Researcher: The target is a bacterial protein-tyrosine-phosphatase, an enzyme that removes phosphate from tyrosine. The site spans helices and loops, mixing aromatic rings, prolines and charged side chains.

The target sequence is MKRVLFVCHGNICRSPMAACVLRHLAREKGVEEDALRIDSAATSADELGSPIYPPARRTLEAHGVASDAHRATRLTAKDYDRYDYLLGMDGYNIGNMGRILGKDPQGKVHRLLDFTHNPRDIDDPWYTDDFETTFRDVSEGCEALLAQMGF

The starting minibinder, 78 residues long, is QEEDDKLELYFLVRFYRKVVKMARNRKGKGHASNPKLIKLLKQIKKQLKKLVKRNPKLAPEANKLIELVEKLIKKLEQ

Here is the predicted structure of the unmutated complex.
Amino acid sequence: MKRVLFVCHGNICRSPMAACVLRHLAREKGVEEDALRIDSAATSADELGSPIYPPARRTLEAHGVASDAHRATRLTAKDYDRYDYLLGMDGYNIGNMGRILGKDPQGKVHRLLDFTHNPRDIDDPWYTDDFETTFRDVSEGCEALLAQMGF
Amino acid sequence: QEEDDKLELYFLVRFYRKVVKMARNRKGKGHASNPKLIKLLKQIKKQLKKLVKRNPKLAPEANKLIELVEKLIKKLEQ
């Protein structure tokens, strides 16, 4: 079993979108449901308990990706031992993850798009008003991540 | 769909309240400059107008928030 935690600031847009997309892509590839654990969390307390932001959910639905039940939750230091991949969306997320998790002796912490041929940040769609670009970016990263994990 | 529109309005109210809090904080953490706060407020206003167009039944509540957003933008531009 591979265990993946996607992390963004509020856990209402980018990280739950990435979780839904990875789950969708894994099913398309015939990955067994017990082969892959996929969760998401926030670096902040801003949106705890909130469901996915409706524009993000609508974007997933428009692409045929199921949006699972979701409630924003916060990253904790204990998550370092609970997951094999702890994946931020941007450099700001990575910095905040370091403050919460501490040291990364096993090299678990990355940006999602670091697994691609074009490592970069995934911009916050709240500020860009561009959920389609976020969807394409998380999809590109999730494809690369599945290959990295051997699927 | 109707519940998603109400949820979206709820998020926009929360976002506005965060900007108000940032505007009151003289020594806030991060880069909460007036131009940045105005940009955030303009985004909230834009989303409220899209919401009203999509669901006119929410116009009374959304328009009240648009007025508050516009007043804060004007205050920050001084």

Modeller: Binder helix 1 lies along the target's D46 to R58 stretch, while helix 2 meets target W126, Y127 and D129. Every structure and outcome here is computed, with no experimental confirmation.

Researcher: K18I replaces a helix 1 lysine that forms a salt bridge with target E47. Does this design bind less well than the start?

Modeller: Yes, it is predicted to bind less well. Isoleucine rests against target D46 but cannot pair with E47, which suggests this acidic loop prefers a positive partner. The start remains the incumbent, the best design so far.

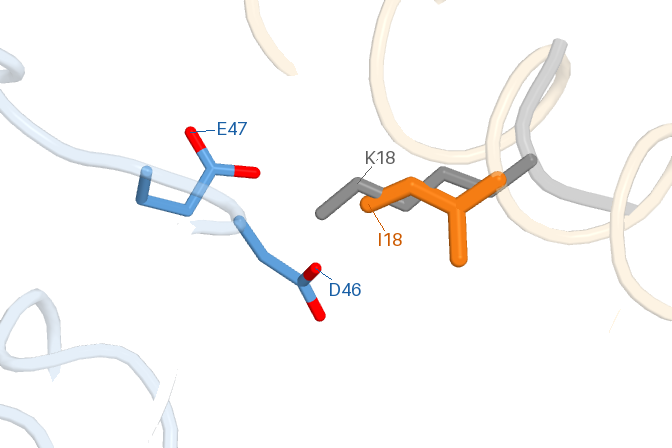
K18I beside target D46 and E47, with the old side chain gray, the new one orange and target residues blue. Dashes in these pictures mark polar contacts in a single prediction; the text goes by what most predictions agree on, which may be fewer bonds.

Researcher: In helix 2, binder Q47 touches target W126 and hydrogen-bonds to target D129. Is the effect of Q47K on affinity positive, negative or null?

Modeller: Positive, as modelled, so Q47K joins the incumbent. Lysine still lies against W126 and now hydrogen-bonds to its backbone. Its long chain may let it cover the ring while reaching a carbonyl.

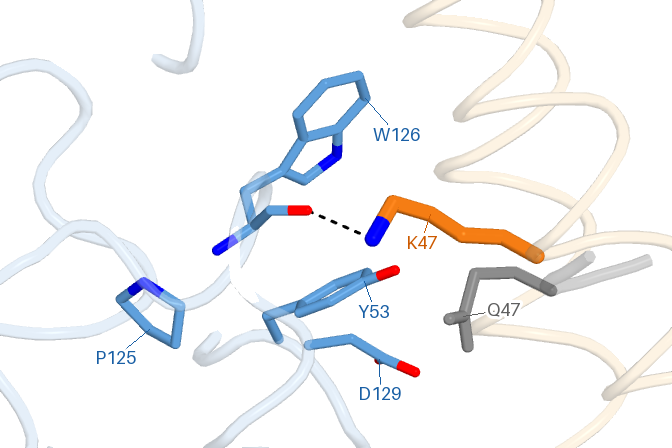
Q47K near target P125, W126 and D129.

Researcher: Binder F15, in helix 1, sits among target I12, Y53 and W126. Should I prioritize F15R?

Modeller: No, predicted binding falls sharply. Arginine keeps W126 and pairs with target E47, but leaves I12 and Y53, while binder L40 and Q43 lose W126. A salt bridge seems poor compensation for a ring in this hydrophobic cluster.

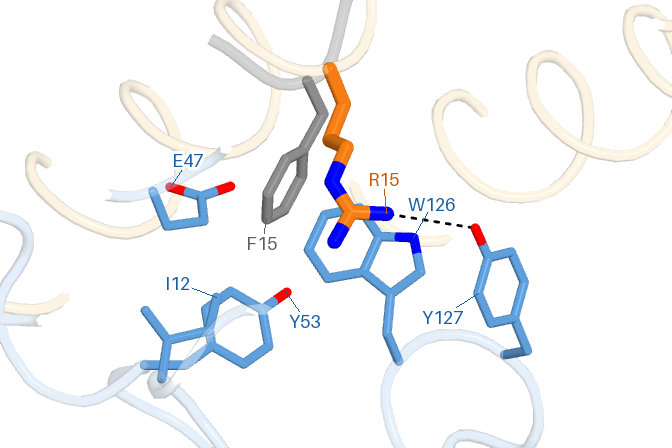
F15R among target I12, E47, Y53 and W126.

Researcher: Early in helix 1, binder D4 pairs with target R57. Would D4Q make a stronger or weaker candidate?

Modeller: Neither; it is predicted to be equivalent, and the incumbent stays. Glutamine leans on target P54 and R57, perhaps making up for the lost salt bridge.

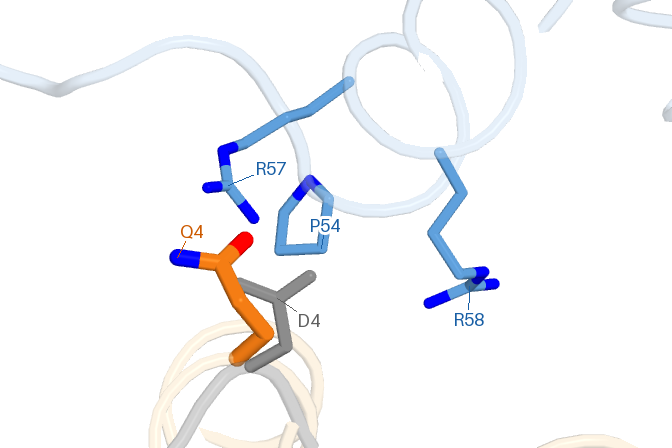
D4Q near target P54, R57 and R58.

Researcher: Binder L7, in helix 1, rests on target P51 and P54. Could L7R cost some grip?

Modeller: Yes, the modelled grip loosens greatly. Arginine only grazes P54, and a new salt bridge from binder D5 to target R58 does not rescue it. The proline rings probably need a compact, nonpolar partner.

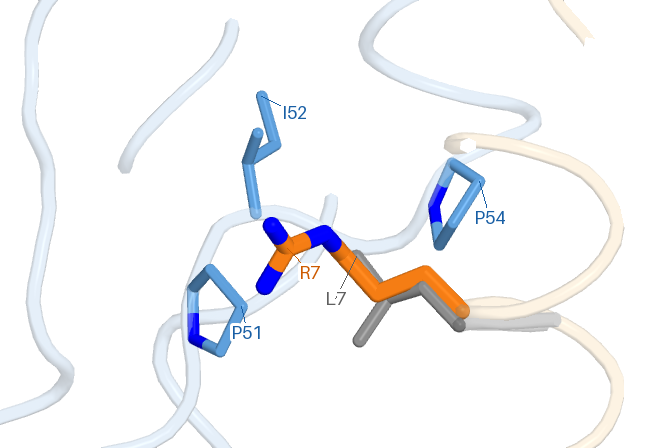
L7R beside target P51, I52 and P54.

Researcher: One design combines E8V, F11Y and R14N in helix 1. Binder E8 touches target P54 and P55 and pairs with R58. Binder F11 contacts target I12, S50, P51, Y53 and P54, while binder R14 bonds to target E47 and the D46 backbone. Does it bind less well than the incumbent?

Modeller: Yes, less well in the prediction. On the target, valine touches Y53 and P54 without the R58 pairing, tyrosine adds E47, W126 and a hydrogen bond to the P51 backbone, and asparagine finds no lasting partner. Losing the arginine's bonds may hurt, but this design cannot separate the three mutations.

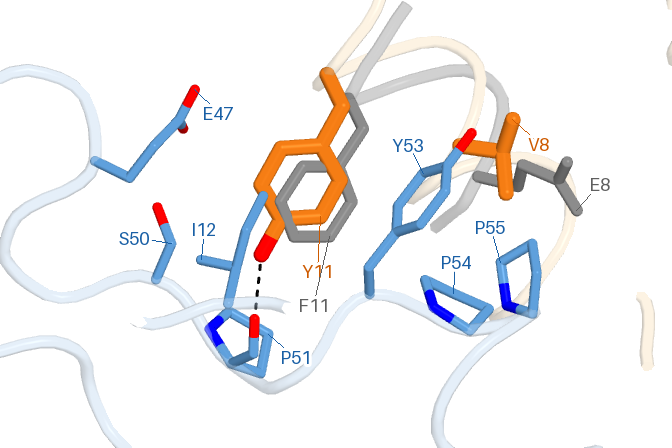
F11Y and E8V near target I12, P51, Y53 and P54.

Researcher: Binder L12, in helix 1, only brushes target Y53. Is the effect of L12E positive, negative or null?

Modeller: Null, by computation, so it is not kept. Glutamate hydrogen-bonds to Y53, while binder F15 loses that contact. The new bond may simply offset the cost of drawing a charge out of water.

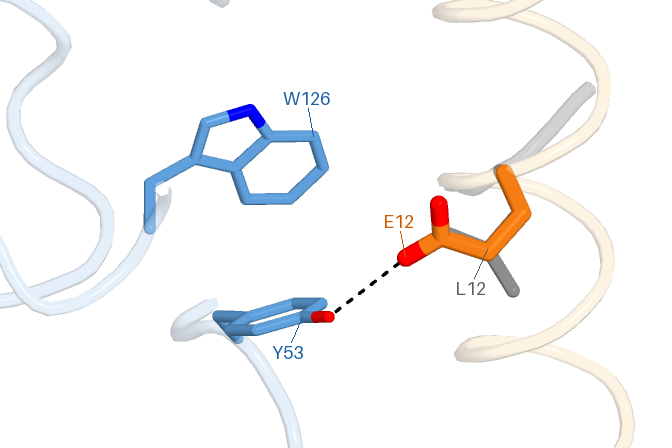
L12E beside target Y53 and W126.

Researcher: R14F replaces the binder arginine that holds target E47 and the D46 backbone. Does it deserve priority?

Modeller: No, expected binding drops steeply. The ring hardly reaches either residue and can supply neither the charge nor the hydrogen bond, the likely cause of the loss.

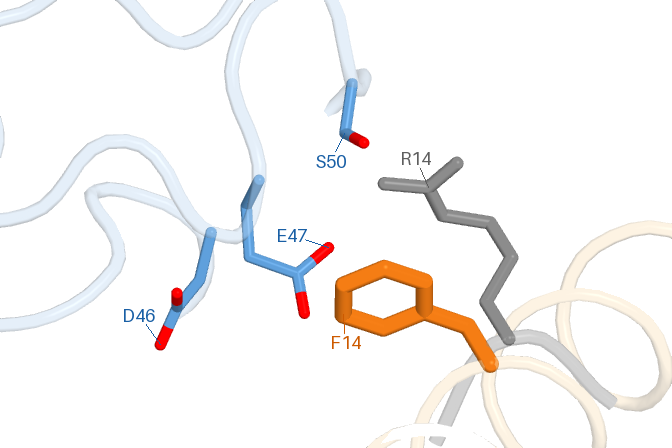
R14F near target D46, E47 and S50.

Researcher: E8K, R14K and F15M come together. On the target, the glutamate meets P54, P55 and R58, the arginine D46 and E47, and the phenylalanine I12, Y53 and W126. Is this a stronger or weaker candidate?

Modeller: Much weaker, the prediction suggests. Binder K14 keeps the E47 pairing and hydrogen-bonds to target S50 and the L48 backbone. But binder K8 retains only P55, M15 merely skims E47, and binder L40, Q43 and I44 lose W126. Removing the ring is a plausible cause, given F15R, though no mutation is isolated here.

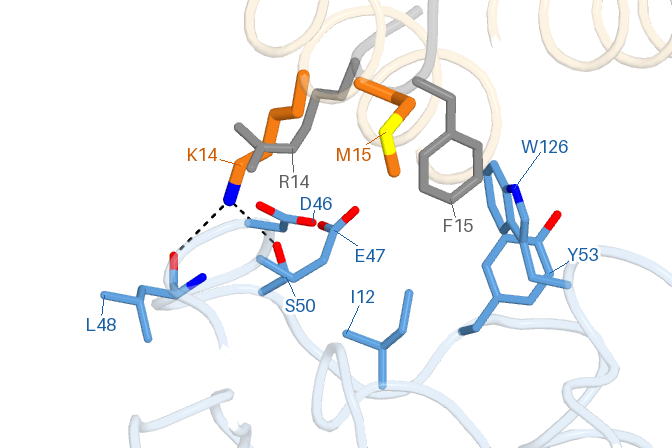
R14K and F15M near target E47, L48, S50, Y53 and W126.

Researcher: Binder F11 nestles among target I12, S50, P51, Y53 and P54. Could F11L loosen the grip?

Modeller: Yes, the predicted loss is large. The binder cannot be placed reliably, so its new contacts are unknown. Leucine is presumably too small to replace the broad, flat ring.

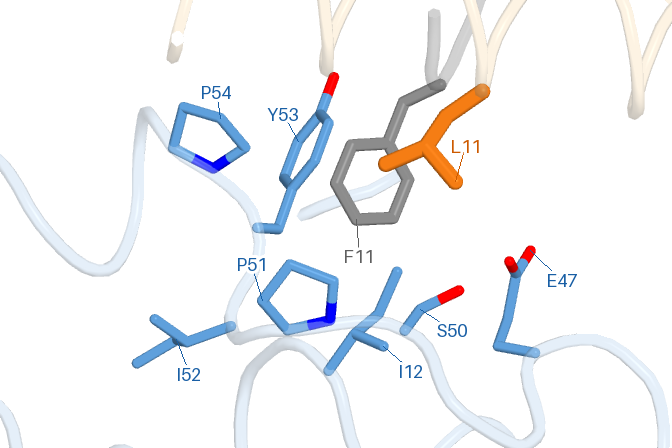
F11L with target I12, S50, P51, Y53 and P54.

Researcher: E8V alone removes the binder glutamate that meets target P54, P55 and R58. Does this design bind less well?

Modeller: No, about as well in the model, and the incumbent stands. Valine keeps P54, and binder D4 picks up R58, possibly compensating. That points toward F11Y or R14N in the earlier combination.

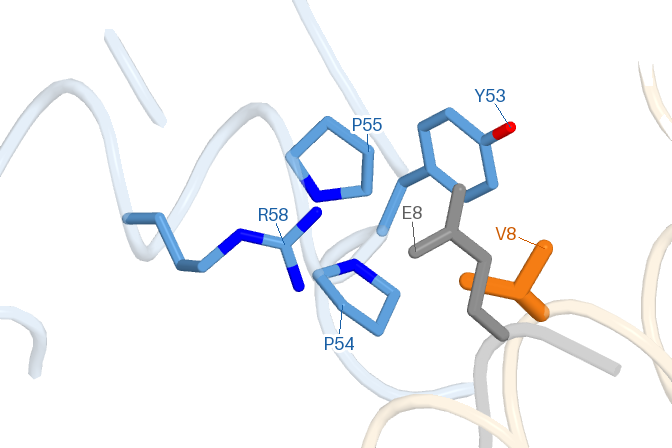
E8V near target P54, P55 and R58.

Researcher: In helix 2, binder Q43 lies against target W126. Is Q43V positive, negative or null for affinity?

Modeller: Positive in the prediction, and it is carried forward. Valine has only glancing contact with target W126 and Y127. Binder D4, E8 and F11 gain contacts while F15, L40 and I44 lose some, so the contacts offer no clear explanation.

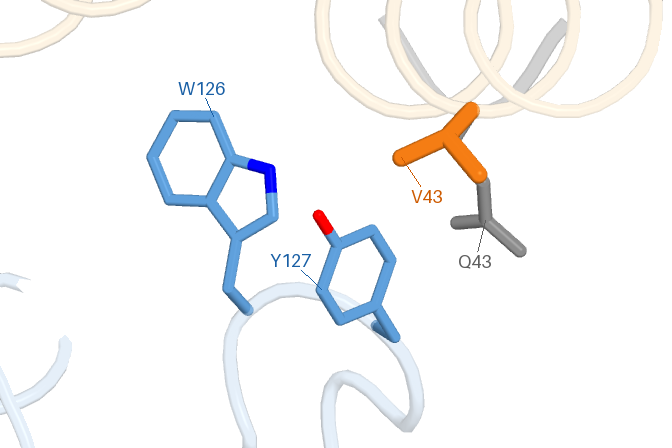
Q43V beside target W126 and Y127.

Researcher: Consider Y10A and K18R in helix 1, with K36R in helix 2. Binder Y10 and K36 have no stable target partner, while K18 now pairs with target D46. Should I prioritize this design?

Modeller: Yes, predicted binding rises, and all three enter the incumbent. Binder R18 forms salt bridges with target D46 and E47 and takes over the D46 backbone hydrogen bond from binder R14. Binder A10 stays uninvolved, and R36 just grazes target Y127. Arginine's broad charged group at position 18 is the likeliest contributor, but the credit belongs to the set.

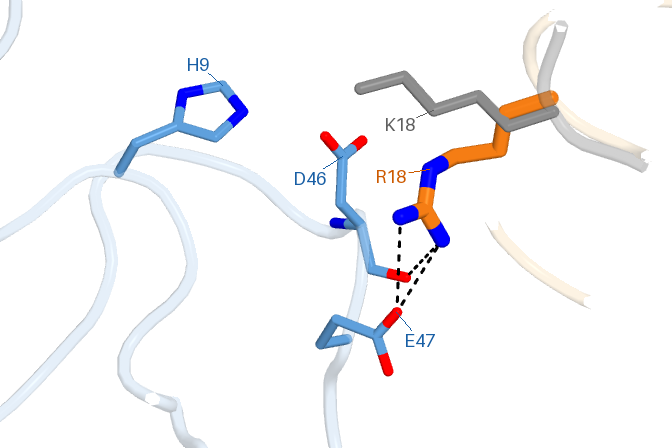
K18R near target H9, D46 and E47.

Researcher: R18Q changes that binder arginine spanning target D46 and E47. Is the candidate stronger or weaker?

Modeller: Weaker, as computed. Glutamine touches D46 but loses both salt bridges and the backbone bond. As with K18I, positive charge appears to matter here.

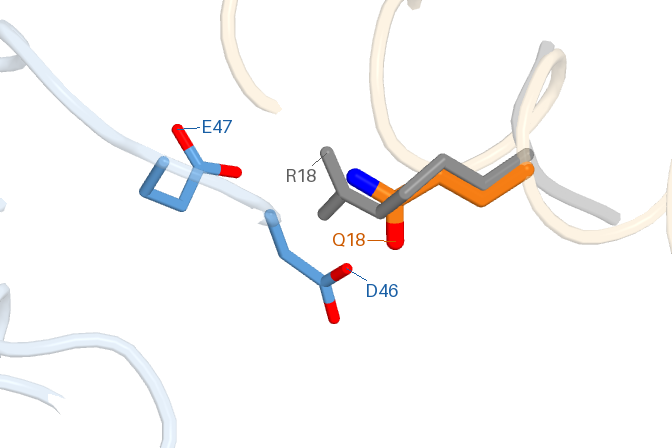
R18Q beside target D46 and E47.

Researcher: Binder K46, in helix 2, currently makes no consistent contact. Could K46R cost any grip?

Modeller: No, the modelled grip stays about as before, so the incumbent holds. Arginine bonds to the target's Y127 backbone, and both it and binder K47 pair with target D129. Competition from water may leave these bonds little net value.

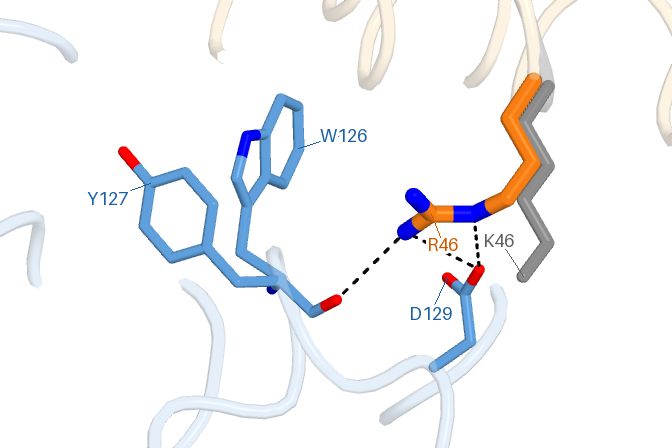
K46R near target W126, Y127 and D129.

Researcher: Binder F11 now touches target I12, E47, S50, P51, Y53, P54 and W126. With F11Y alone, does the design bind less well?

Modeller: Yes, it is expected to. Tyrosine keeps most contacts, trading packing against P51 for a hydrogen bond to its backbone. Burying the hydroxyl may cost more than that bond repays.

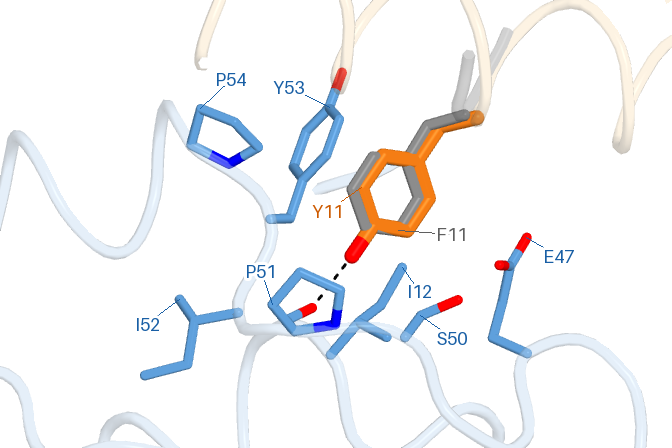
F11Y among target I12, E47, P51, Y53 and P54.

Researcher: F11M puts a flexible chain into that same target pocket. Is the effect positive, negative or null?

Modeller: Negative, by prediction. Methionine reaches only target I12 and Y53. Together with F11L, this suggests that being hydrophobic is insufficient without the ring's shape.

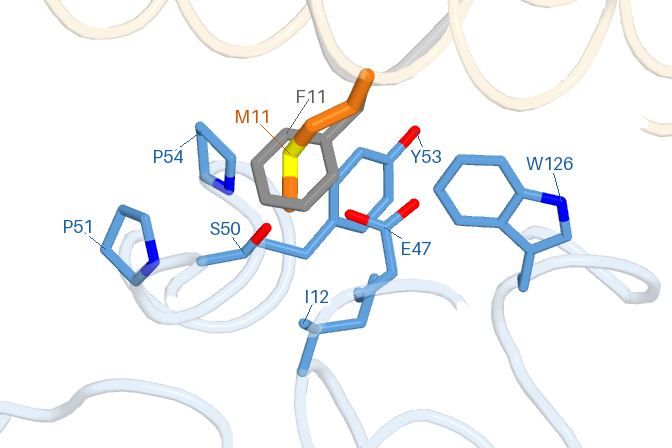
F11M with target I12, Y53, P54 and W126.

Researcher: Binder E8 now rests on target Y53 and P55 and pairs with R58. Is E8D worth prioritizing?

Modeller: No, computed binding falls. Aspartate touches and hydrogen-bonds to Y53, while binder D4 takes up R58. Valine gave up the same salt bridge harmlessly, so the trouble may be a charge held close to the target's ring, or aspartate's poor fit in helices.

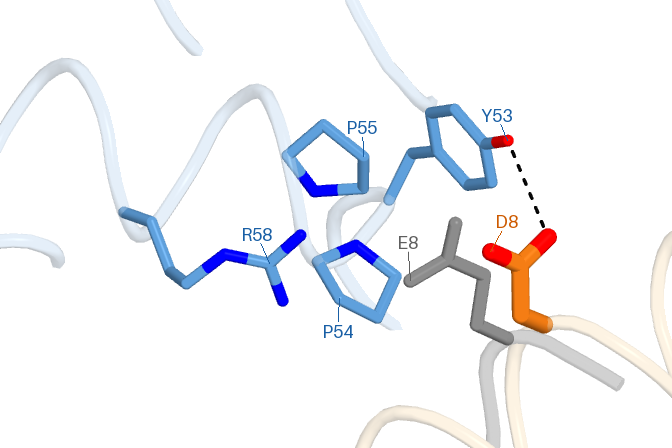
E8D near target Y53, P55 and R58.

Researcher: Which design is best overall?

Modeller: The one carrying Y10A, K18R, K36R, Q43V and Q47K. It is predicted to bind far better than the start, with a confidently modelled interface.

Its sequence is QEEDDKLELAFLVRFYRRVVKMARNRKGKGHASNPRLIKLLKVIKKKLKKLVKRNPKLAPEANKLIELVEKLIKKLEQ

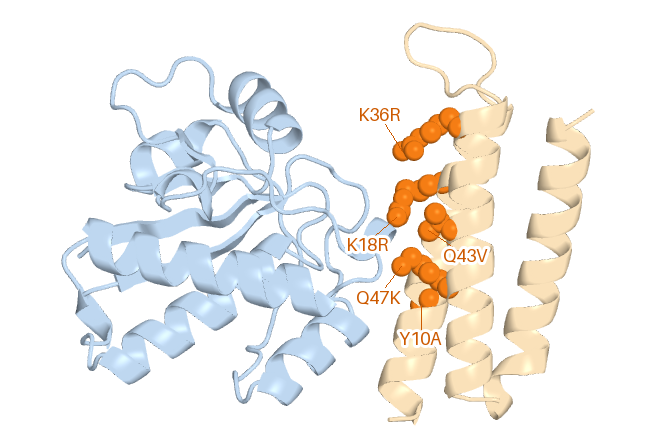
The final complex, with the target pale blue, the binder pale orange and side chains that differ from the start as orange spheres.

Researcher: What does this target want from a binder?

Modeller: The predictions favor a nonpolar core on binder helix 1: leucine at 7 against target P51 and P54, phenylalanine at 11 in the pocket around target I12 and Y53, and phenylalanine at 15 against target W126. Beside it, they favor long, positive side chains at 14 and 18, both arginine here, facing target D46 and E47. On helix 2, they prefer lysine at 47 and valine at 43, next to target W126 and Y127.

Binder positions 4, 8, 12 and 46 tolerate some change, though added polar bonds bring no predicted gain there and aspartate at 8 is disfavored. Above all, the predictions advise against putting arginine into the nonpolar core, shrinking or hydroxylating the ring at 11, and removing the positive charges that face the acidic loop.